Side chain choices for a minibinder against SpsD

The starting design is an 88-residue minibinder modelled on the N-acetyltransferase domain of SpsD, a spore coat polysaccharide biosynthesis protein from Bacillus subtilis. Its long first strand and its sixth strand pair with target strands, while its helix rests against a tyrosine-rich stretch. All structures and binding outcomes here are computational estimates, and none has been measured.

Target sequence: FELGPPEPGDTEAICELARDSFTKSRYFQDPHLSRDAANEIFQEWTRNNLNGRAAVNIVAKHNGEVIGYLQGLSRDDECILDLMAVKPGFEGKRIAFHLLANLIEQPETQKHRTVTAGTQLHNVRAIRLYERMGFTAEQSYYYYHIWPGKEAK

Starting binder: MSDKKKRTMNFESYPEIDASDVSGPPVELSPDDEYSLDIDRENNTLTITLPSGEEVIVTGFNLSDLMDLIEENSDLPSGYEIFPADDN

The two are predicted to dock like this:
């Protein structure tokens, strides 16, 4: 596979990959959100990153097909790994490792003293990857989901 | 990797979901957003003041458990997702 910046024709393939790539996230874990709503959240999140929110976008391709991507933000003194996904069926090819290694070595990333990634405590695969790449645990935080006018009323 | 850069990972805790009465707009607030919180246990009210100055007011007969959790984790950054009423 090859790594490179996104091309104009890649946008829809990247966004389509995003729809089901973050099932361990709070938006997929919240039973009040439909699957379709969660799909759309990550599709739009990924699109917003491509449209200028992310300072770094990296695409992995196999025979011209998008099989993975990574989006990094530049904020204050840190580069933030915002979203990363690998197409089902390509997990055993170390695509995530190479995407993250590429991010770390990008000149934009190297301008910052810190590279930060977020994940969930139950996402063992991501935690193991980050540890292998020299990431150390720093902090946790809570997200509170508040639903007005509950169905159970 | 020639430079020794600090590499950190942060953990999002499992979302705490509360079914409360809410007055105010739907909104997503990240831990880094400029908002403020006011917990009023006497009136059983949690008020979130948005950067715009708008207020999201949360009330409910079981709200005290959420308030306890917020205060127990007050030394941690927190995010809030306020969803629209009647979604679905």
């Amino acid at each position: 596979f090859e790594l490179g910046p996104p091309e104009p024709g890649d946008t829809e393939a990247i966004c389509e990959l995003a729809r089901d790539s973050f099932t361990k996230s709070r938006y997929f874990q919240d039973p009040h959100l439909s699957r379709d709503a969660a799909n759309e959240i990550f599709q739009e999140w990924t699109r917003n990153n491509l449209n200028g929110r992310a300072a770094v976008n990296i695409v992995a391709k196999h025979n011209g097909e998008v099989i993975g991507y990574l989006q990094g933000l530049s904020r204050d003194d840190e580069c933030i790994l915002d979203l990363m996904a690998v197409k089902p069926g390509f997990e055993g090819k170390r695509i995530a490792f190479h995407l993250l290694a590429n991010l770390i070595e990008q000149p934009e990333t190297q301008k910052h003293r810190t590279v930060t990634a977020g994940t969930q405590l139950h996402n063992v695969r991501a935690i193991r990857l980050y540890e292998r790449m020299g990431f150390t645990a720093e902090q946790s935080y809570y997200y509170y989901h508040i639903w007005p006018g509950k169905e159970a009323k | 990797m020639s430079d020794k850069k600090k590499r950190t990972m942060n953990f999002e805790s499992y979302p705490e979901i509360d079914a409360s009465d809410v007055s105010g707009p739907p909104v997503e607030l990240s831990p880094d957003d400029e908002y403020s919180l006011d917990i009023d246990r006497e009136n059983n009210t949690l008020t979130i003041t948005l950067p715009s100055g708008e207020e999201v007011i949360v009330t409910g007969f079981n709200l005290s458990d959420l308030m306890d959790l917020i205060e127990e984790n007050s030394d941690l950054p927190s995010g809030y997702e306020i969803f629209p009423a009647d979604d679905n």

The first variant changes binder leucine 69 to isoleucine, serine 78 to arginine and glutamate 81 to methionine. It scores below the start. The original residues contact target Tyr142, Tyr144 and Arg26 respectively, but the variant cannot be placed reliably, so the cause is unclear.

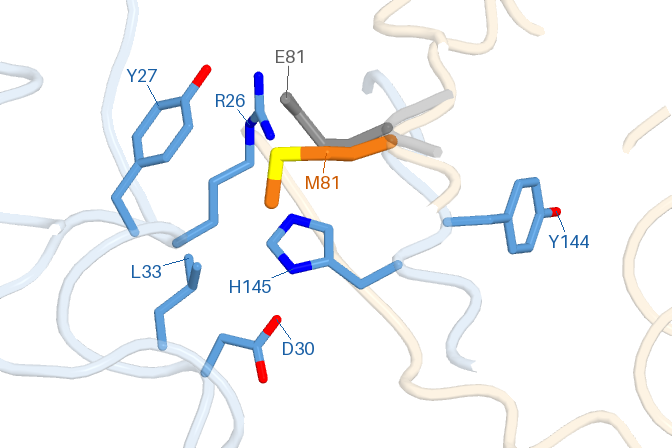
Glutamate 81 to methionine, with the old side chain gray, the new one orange and target residues, including Arg26 and Tyr27, blue. These views use one predicted model apiece and draw its polar contacts as dashes; the text counts only contacts that most of the models share.

Changing phenylalanine 11 to asparagine in the first strand gives a far poorer predicted binder. The ring sits among target Thr119, Leu121, Ile127 and Ala137. No dependable pose emerges with asparagine, which is probably too small and polar for this largely nonpolar patch.

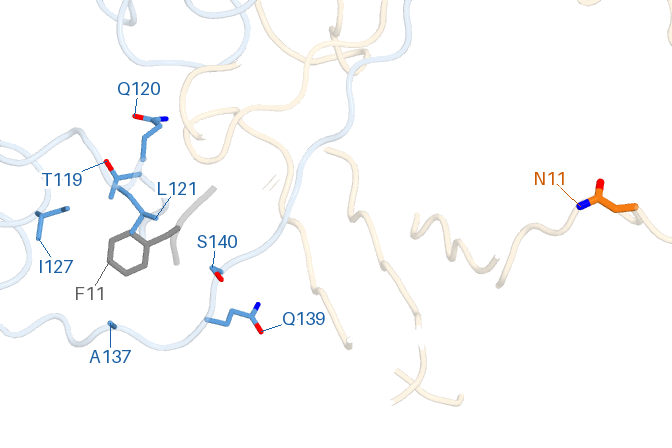
Phenylalanine 11 to asparagine, overlaid on the earlier pose beside target Leu121 and Ile127.

Leucine 76 to valine, in a loop, outperforms the start in silico and becomes the current lead. Leucine only grazes target Ser140, whereas valine lies against target Tyr141 and Tyr142, suggesting that the shorter branched group fits these rings better. Binder Glu12 also gains a hydrogen bond to target Gln120.

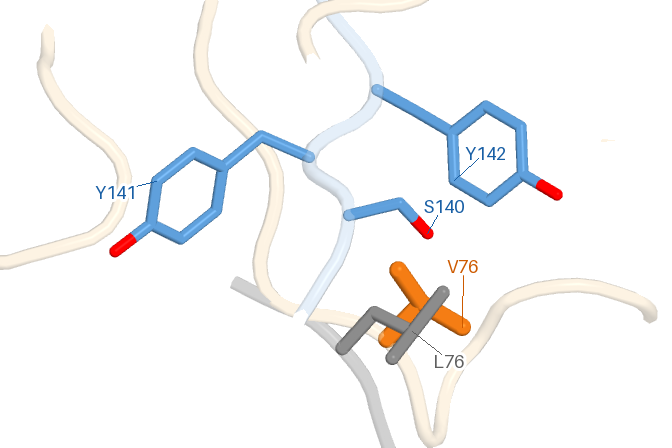
Leucine 76 to valine beside target Ser140, Tyr141 and Tyr142.

With glutamate 16 to serine in the first strand, computed binding is about unchanged, and the lead stays. Glutamate brushes target His145, while serine hydrogen bonds to target Asp30, His32 and Trp147. Those bonds may merely repay the cost of displacing water.

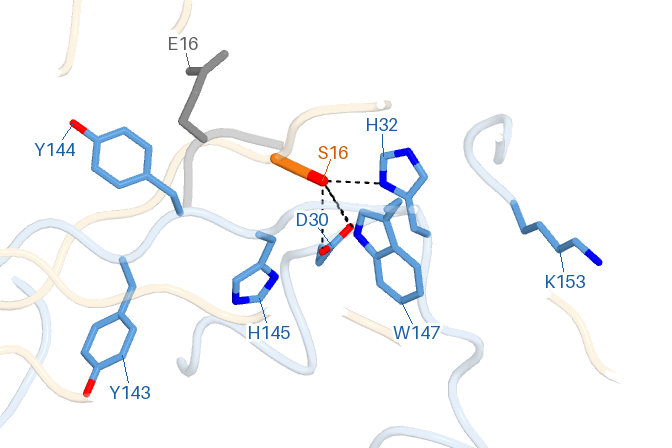
Glutamate 16 to serine near target Asp30, His32 and Trp147.

Next door, proline 15 to alanine raises computed binding and joins Val76 in the current lead. Proline makes only glancing contact with target Tyr143 and His145, whereas alanine forms backbone hydrogen bonds with both. Proline lacks an amide hydrogen, so alanine probably helps by letting the strand pairing continue.

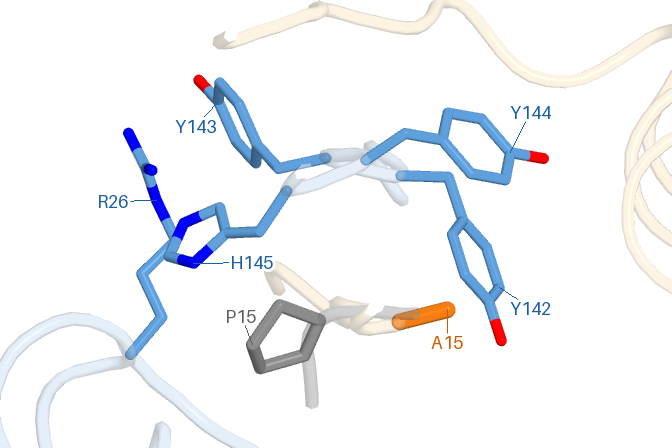
Proline 15 to alanine alongside target Tyr143 and His145.

Farther along, alanine 19 to phenylalanine is expected to be a much weaker binder than the lead. Alanine's backbone bonds to target Trp147, Gly149 and Lys150 give way to faint contact. The bulky ring may keep the backbones apart.

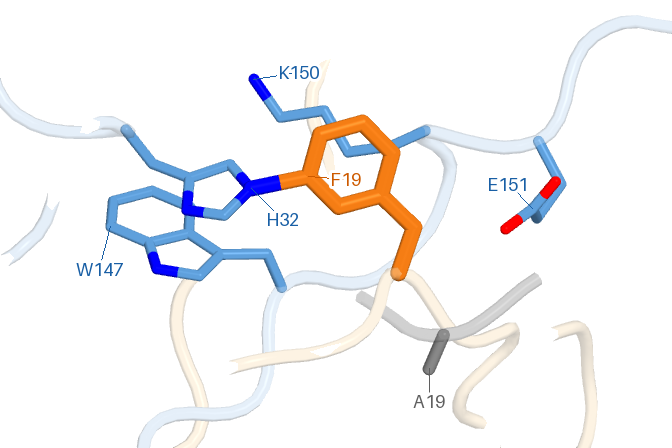
Alanine 19 to phenylalanine near target Trp147 and Lys150, with the old binder overlaid on the new pose.

In the helix, asparagine 73 to methionine sends computed binding sharply down. Asparagine rests against target Tyr142, but methionine leaves that ring and hardly reaches target Tyr144. Binder Pro77 also loses its packing against target Tyr141, so the longer chain may unsettle the neighboring loop.

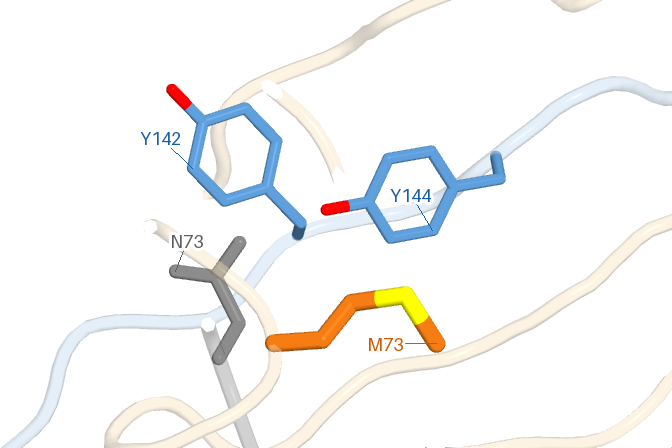
Asparagine 73 to methionine beside target Tyr142 and Tyr144.

A variant combining arginine 7 to methionine, serine 20 to methionine and phenylalanine 83 to isoleucine scores far below the lead. Binder positions 7 and 20 lose hydrogen bonds to the backbones of target Met133 and Gly149 respectively. Isoleucine keeps the phenylalanine's contact with target Trp147 but drops target Leu33 and His145. Any of these losses could matter.

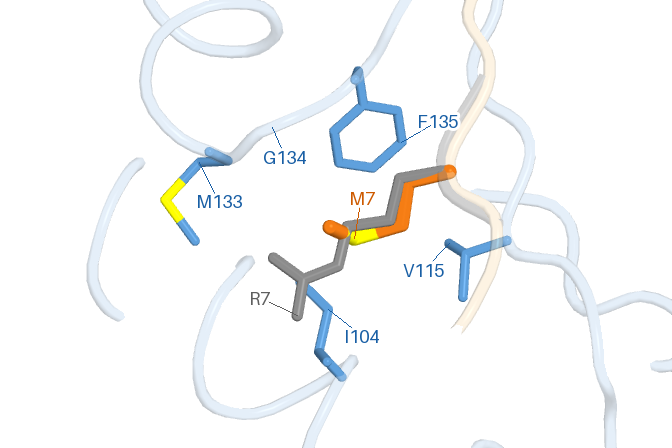
Arginine 7 to methionine near target Ile104, Met133 and Phe135.

Serine 13 to threonine, in the first strand, underperforms heavily in silico. Both residues pair with the backbone of target Tyr141 and Tyr143 and lie against target Tyr142. The contacts do not explain why an added methyl costs so much.

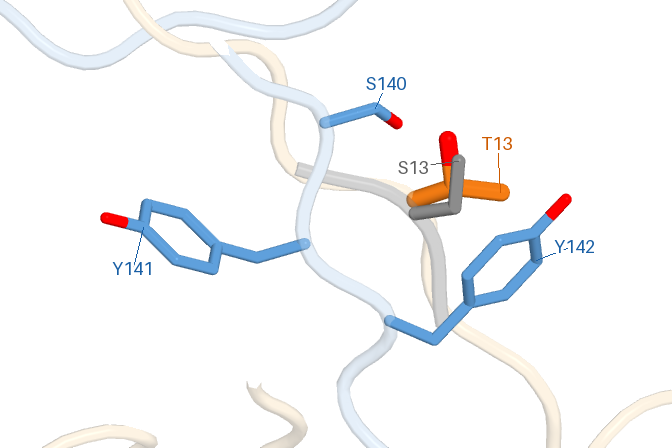
Serine 13 to threonine beside target Ser140, Tyr141 and Tyr142.

Together, arginine 7 to lysine, alanine 19 to isoleucine and phenylalanine 83 to glycine make a far poorer predicted binder. The model finds no trustworthy arrangement for this complex. Removing the ring that meets target Leu33, His145 and Trp147 is one plausible cause, but it cannot be separated from the other substitutions.

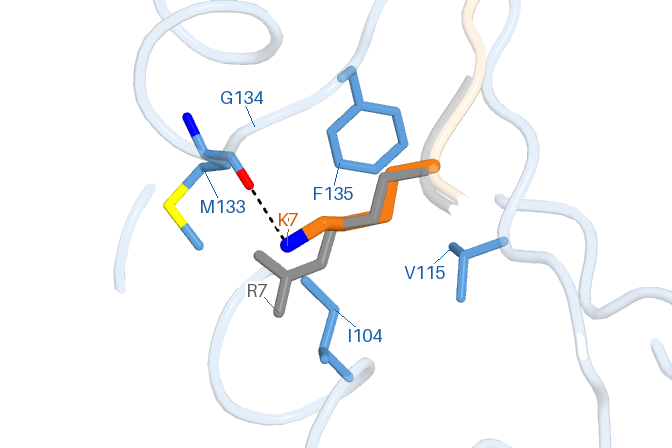
Arginine 7 to lysine near target Ile104 and Met133.

Glycine 79 to valine, in the sixth strand, scores about level with the lead and is not kept. Backbone pairing with target Tyr142 and Tyr144 persists. Valine adds contact with target Tyr143 while binder Pro31 loses it, which may be an even trade.

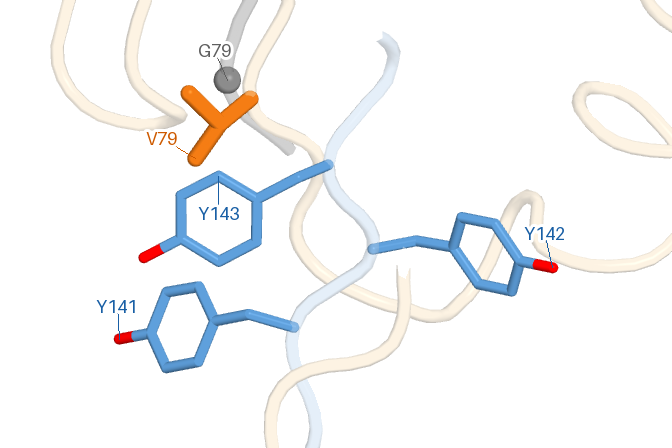
Glycine 79 to valine alongside target Tyr141, Tyr142 and Tyr143.

On changing the adjacent serine 78 to glutamate, computed binding falls steeply. Serine tucks against target Tyr142 and Tyr144, which glutamate only skims. A longer, charged side chain seems a poor match for this aromatic surface.

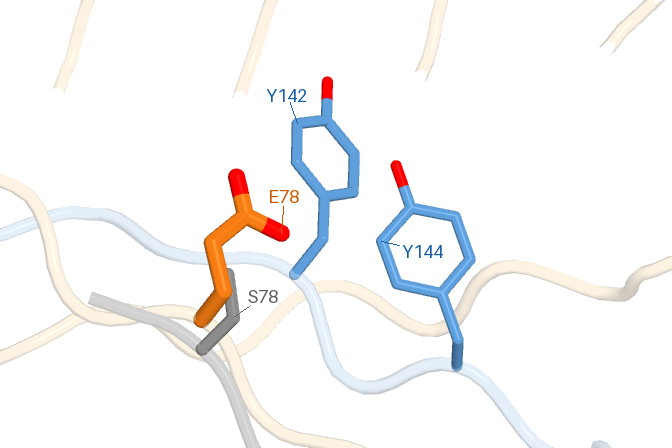
Serine 78 to glutamate beside target Tyr142 and Tyr144.

Glutamate 81 to methionine, now alone, leaves computed binding essentially flat, and the lead stands. The salt bridge to target Arg26 and hydrogen bond to target Tyr27 disappear, but methionine lies against target Tyr27 and His145 and keeps the strand pairing. The first variant's decline therefore probably involves its other substitutions.

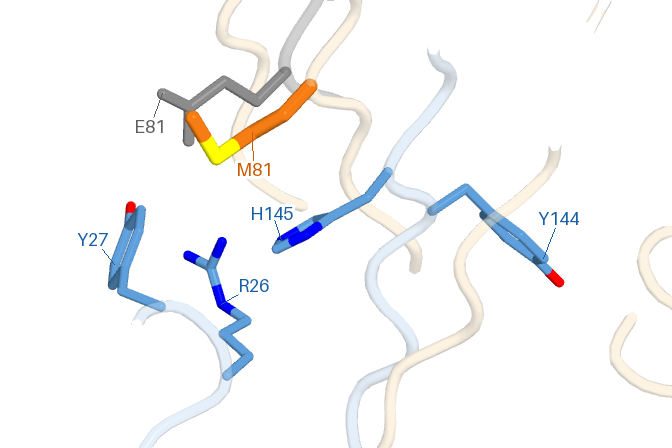
Glutamate 81 to methionine near target Arg26, Tyr27 and His145.

Glycine 79 to glutamine scores far below the lead. Like valine, glutamine preserves the pairing and touches target Tyr143, so local contacts do not explain the difference. Binder Glu81 and Asp86 lose salt bridges to target Arg26 and Lys150 respectively, though the previous variant suggests the former is dispensable.

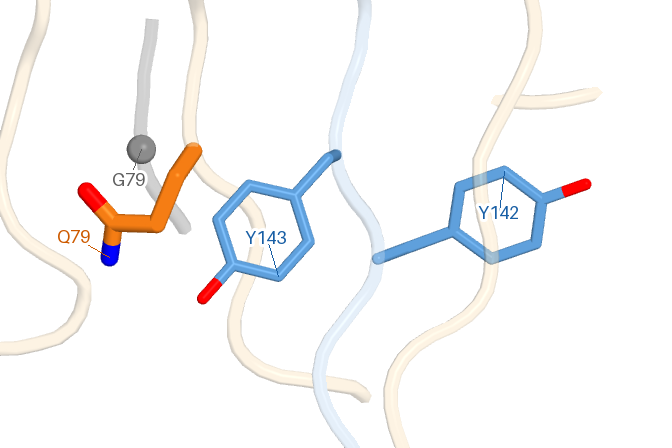
Glycine 79 to glutamine beside target Tyr142 and Tyr143.

Combining arginine 7 to lysine, serine 13 to valine and serine 78 to leucine is expected to give a much weaker binder. Lysine loses arginine's contact with target Ile104, valine adds one with target Leu121, and leucine gives up target Tyr144. The single substitutions at both serines make those positions suspects, without settling the blame.

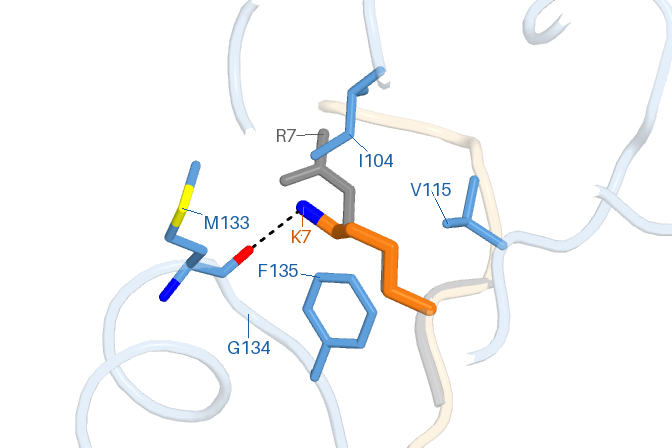
Arginine 7 to lysine beside target Ile104, Gly134 and Phe135.

Aspartate 18 to leucine, in the first strand, roughly ties the lead in silico and is not carried forward. A hydrogen bond to target His32 is exchanged for broader packing that includes target His32, Trp147 and Glu151, apparently with no net benefit.

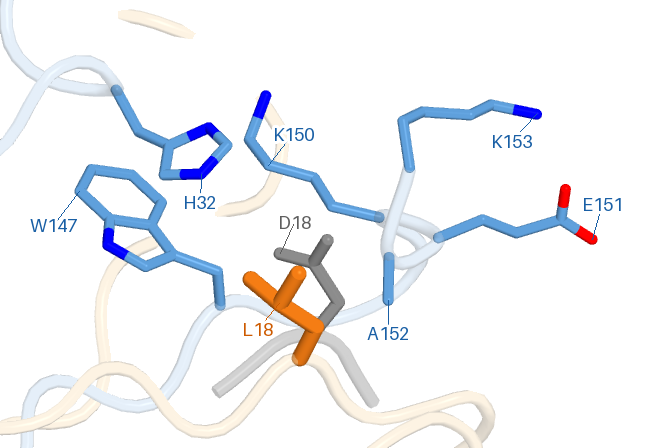
Aspartate 18 to leucine near target His32, Trp147 and Lys150.

Also in that strand, lysine 6 to arginine, phenylalanine 11 to tyrosine and tyrosine 14 to phenylalanine together yield a better predicted binder, which becomes the current lead. Arginine keeps the salt bridge to target Glu138, and tyrosine occupies the same patch around target Leu121 and Ile127. Phenylalanine retains the packing at position 14 but loses hydrogen bonds to target Gln29 and Asp30. Binder residues 18 to 20 newly engage target Glu151, which may help, though no single substitution can be credited.

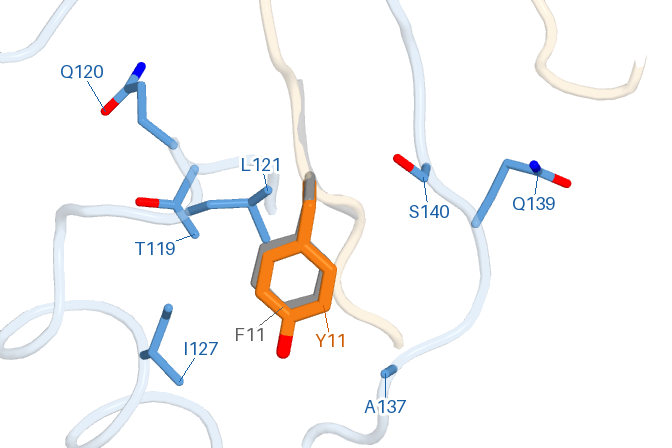
Phenylalanine 11 to tyrosine among target Thr119, Leu121, Ile127 and Ala137.

This variant is the best overall, carrying Arg6, Tyr11, Phe14, Ala15 and Val76. It scores far above the start, and its interface is predicted with confidence.

Final binder: MSDKKRRTMNYESFAEIDASDVSGPPVELSPDDEYSLDIDRENNTLTITLPSGEEVIVTGFNLSDLMDLIEENSDVPSGYEIFPADDN

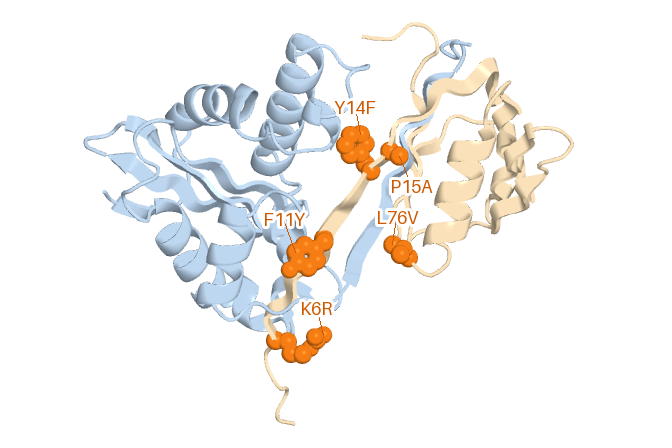
The final complex, with the target pale blue, the binder pale orange and side chains that differ from the start as orange spheres.

The predictions favor a binder that pairs its backbone with the target along binder positions 6 to 20 and 79 to 83. They favor an aromatic ring at binder position 11, alanine over proline at 15, alanine over a bulky ring at 19, and valine at 76 against the target's tyrosines. Binder Ser13, Asn73 and Ser78 are best kept, as are Arg7 and Phe83, although the evidence for those two comes only from combined substitutions.

Binder positions 16, 18 and 81 accept different chemistry with little computed change, and 79 tolerates valine but not glutamine. The predictions argue against putting a small polar residue at 11, interrupting the strand pairing, or enlarging the binder's serines and asparagine that face target Tyr142 and Tyr144.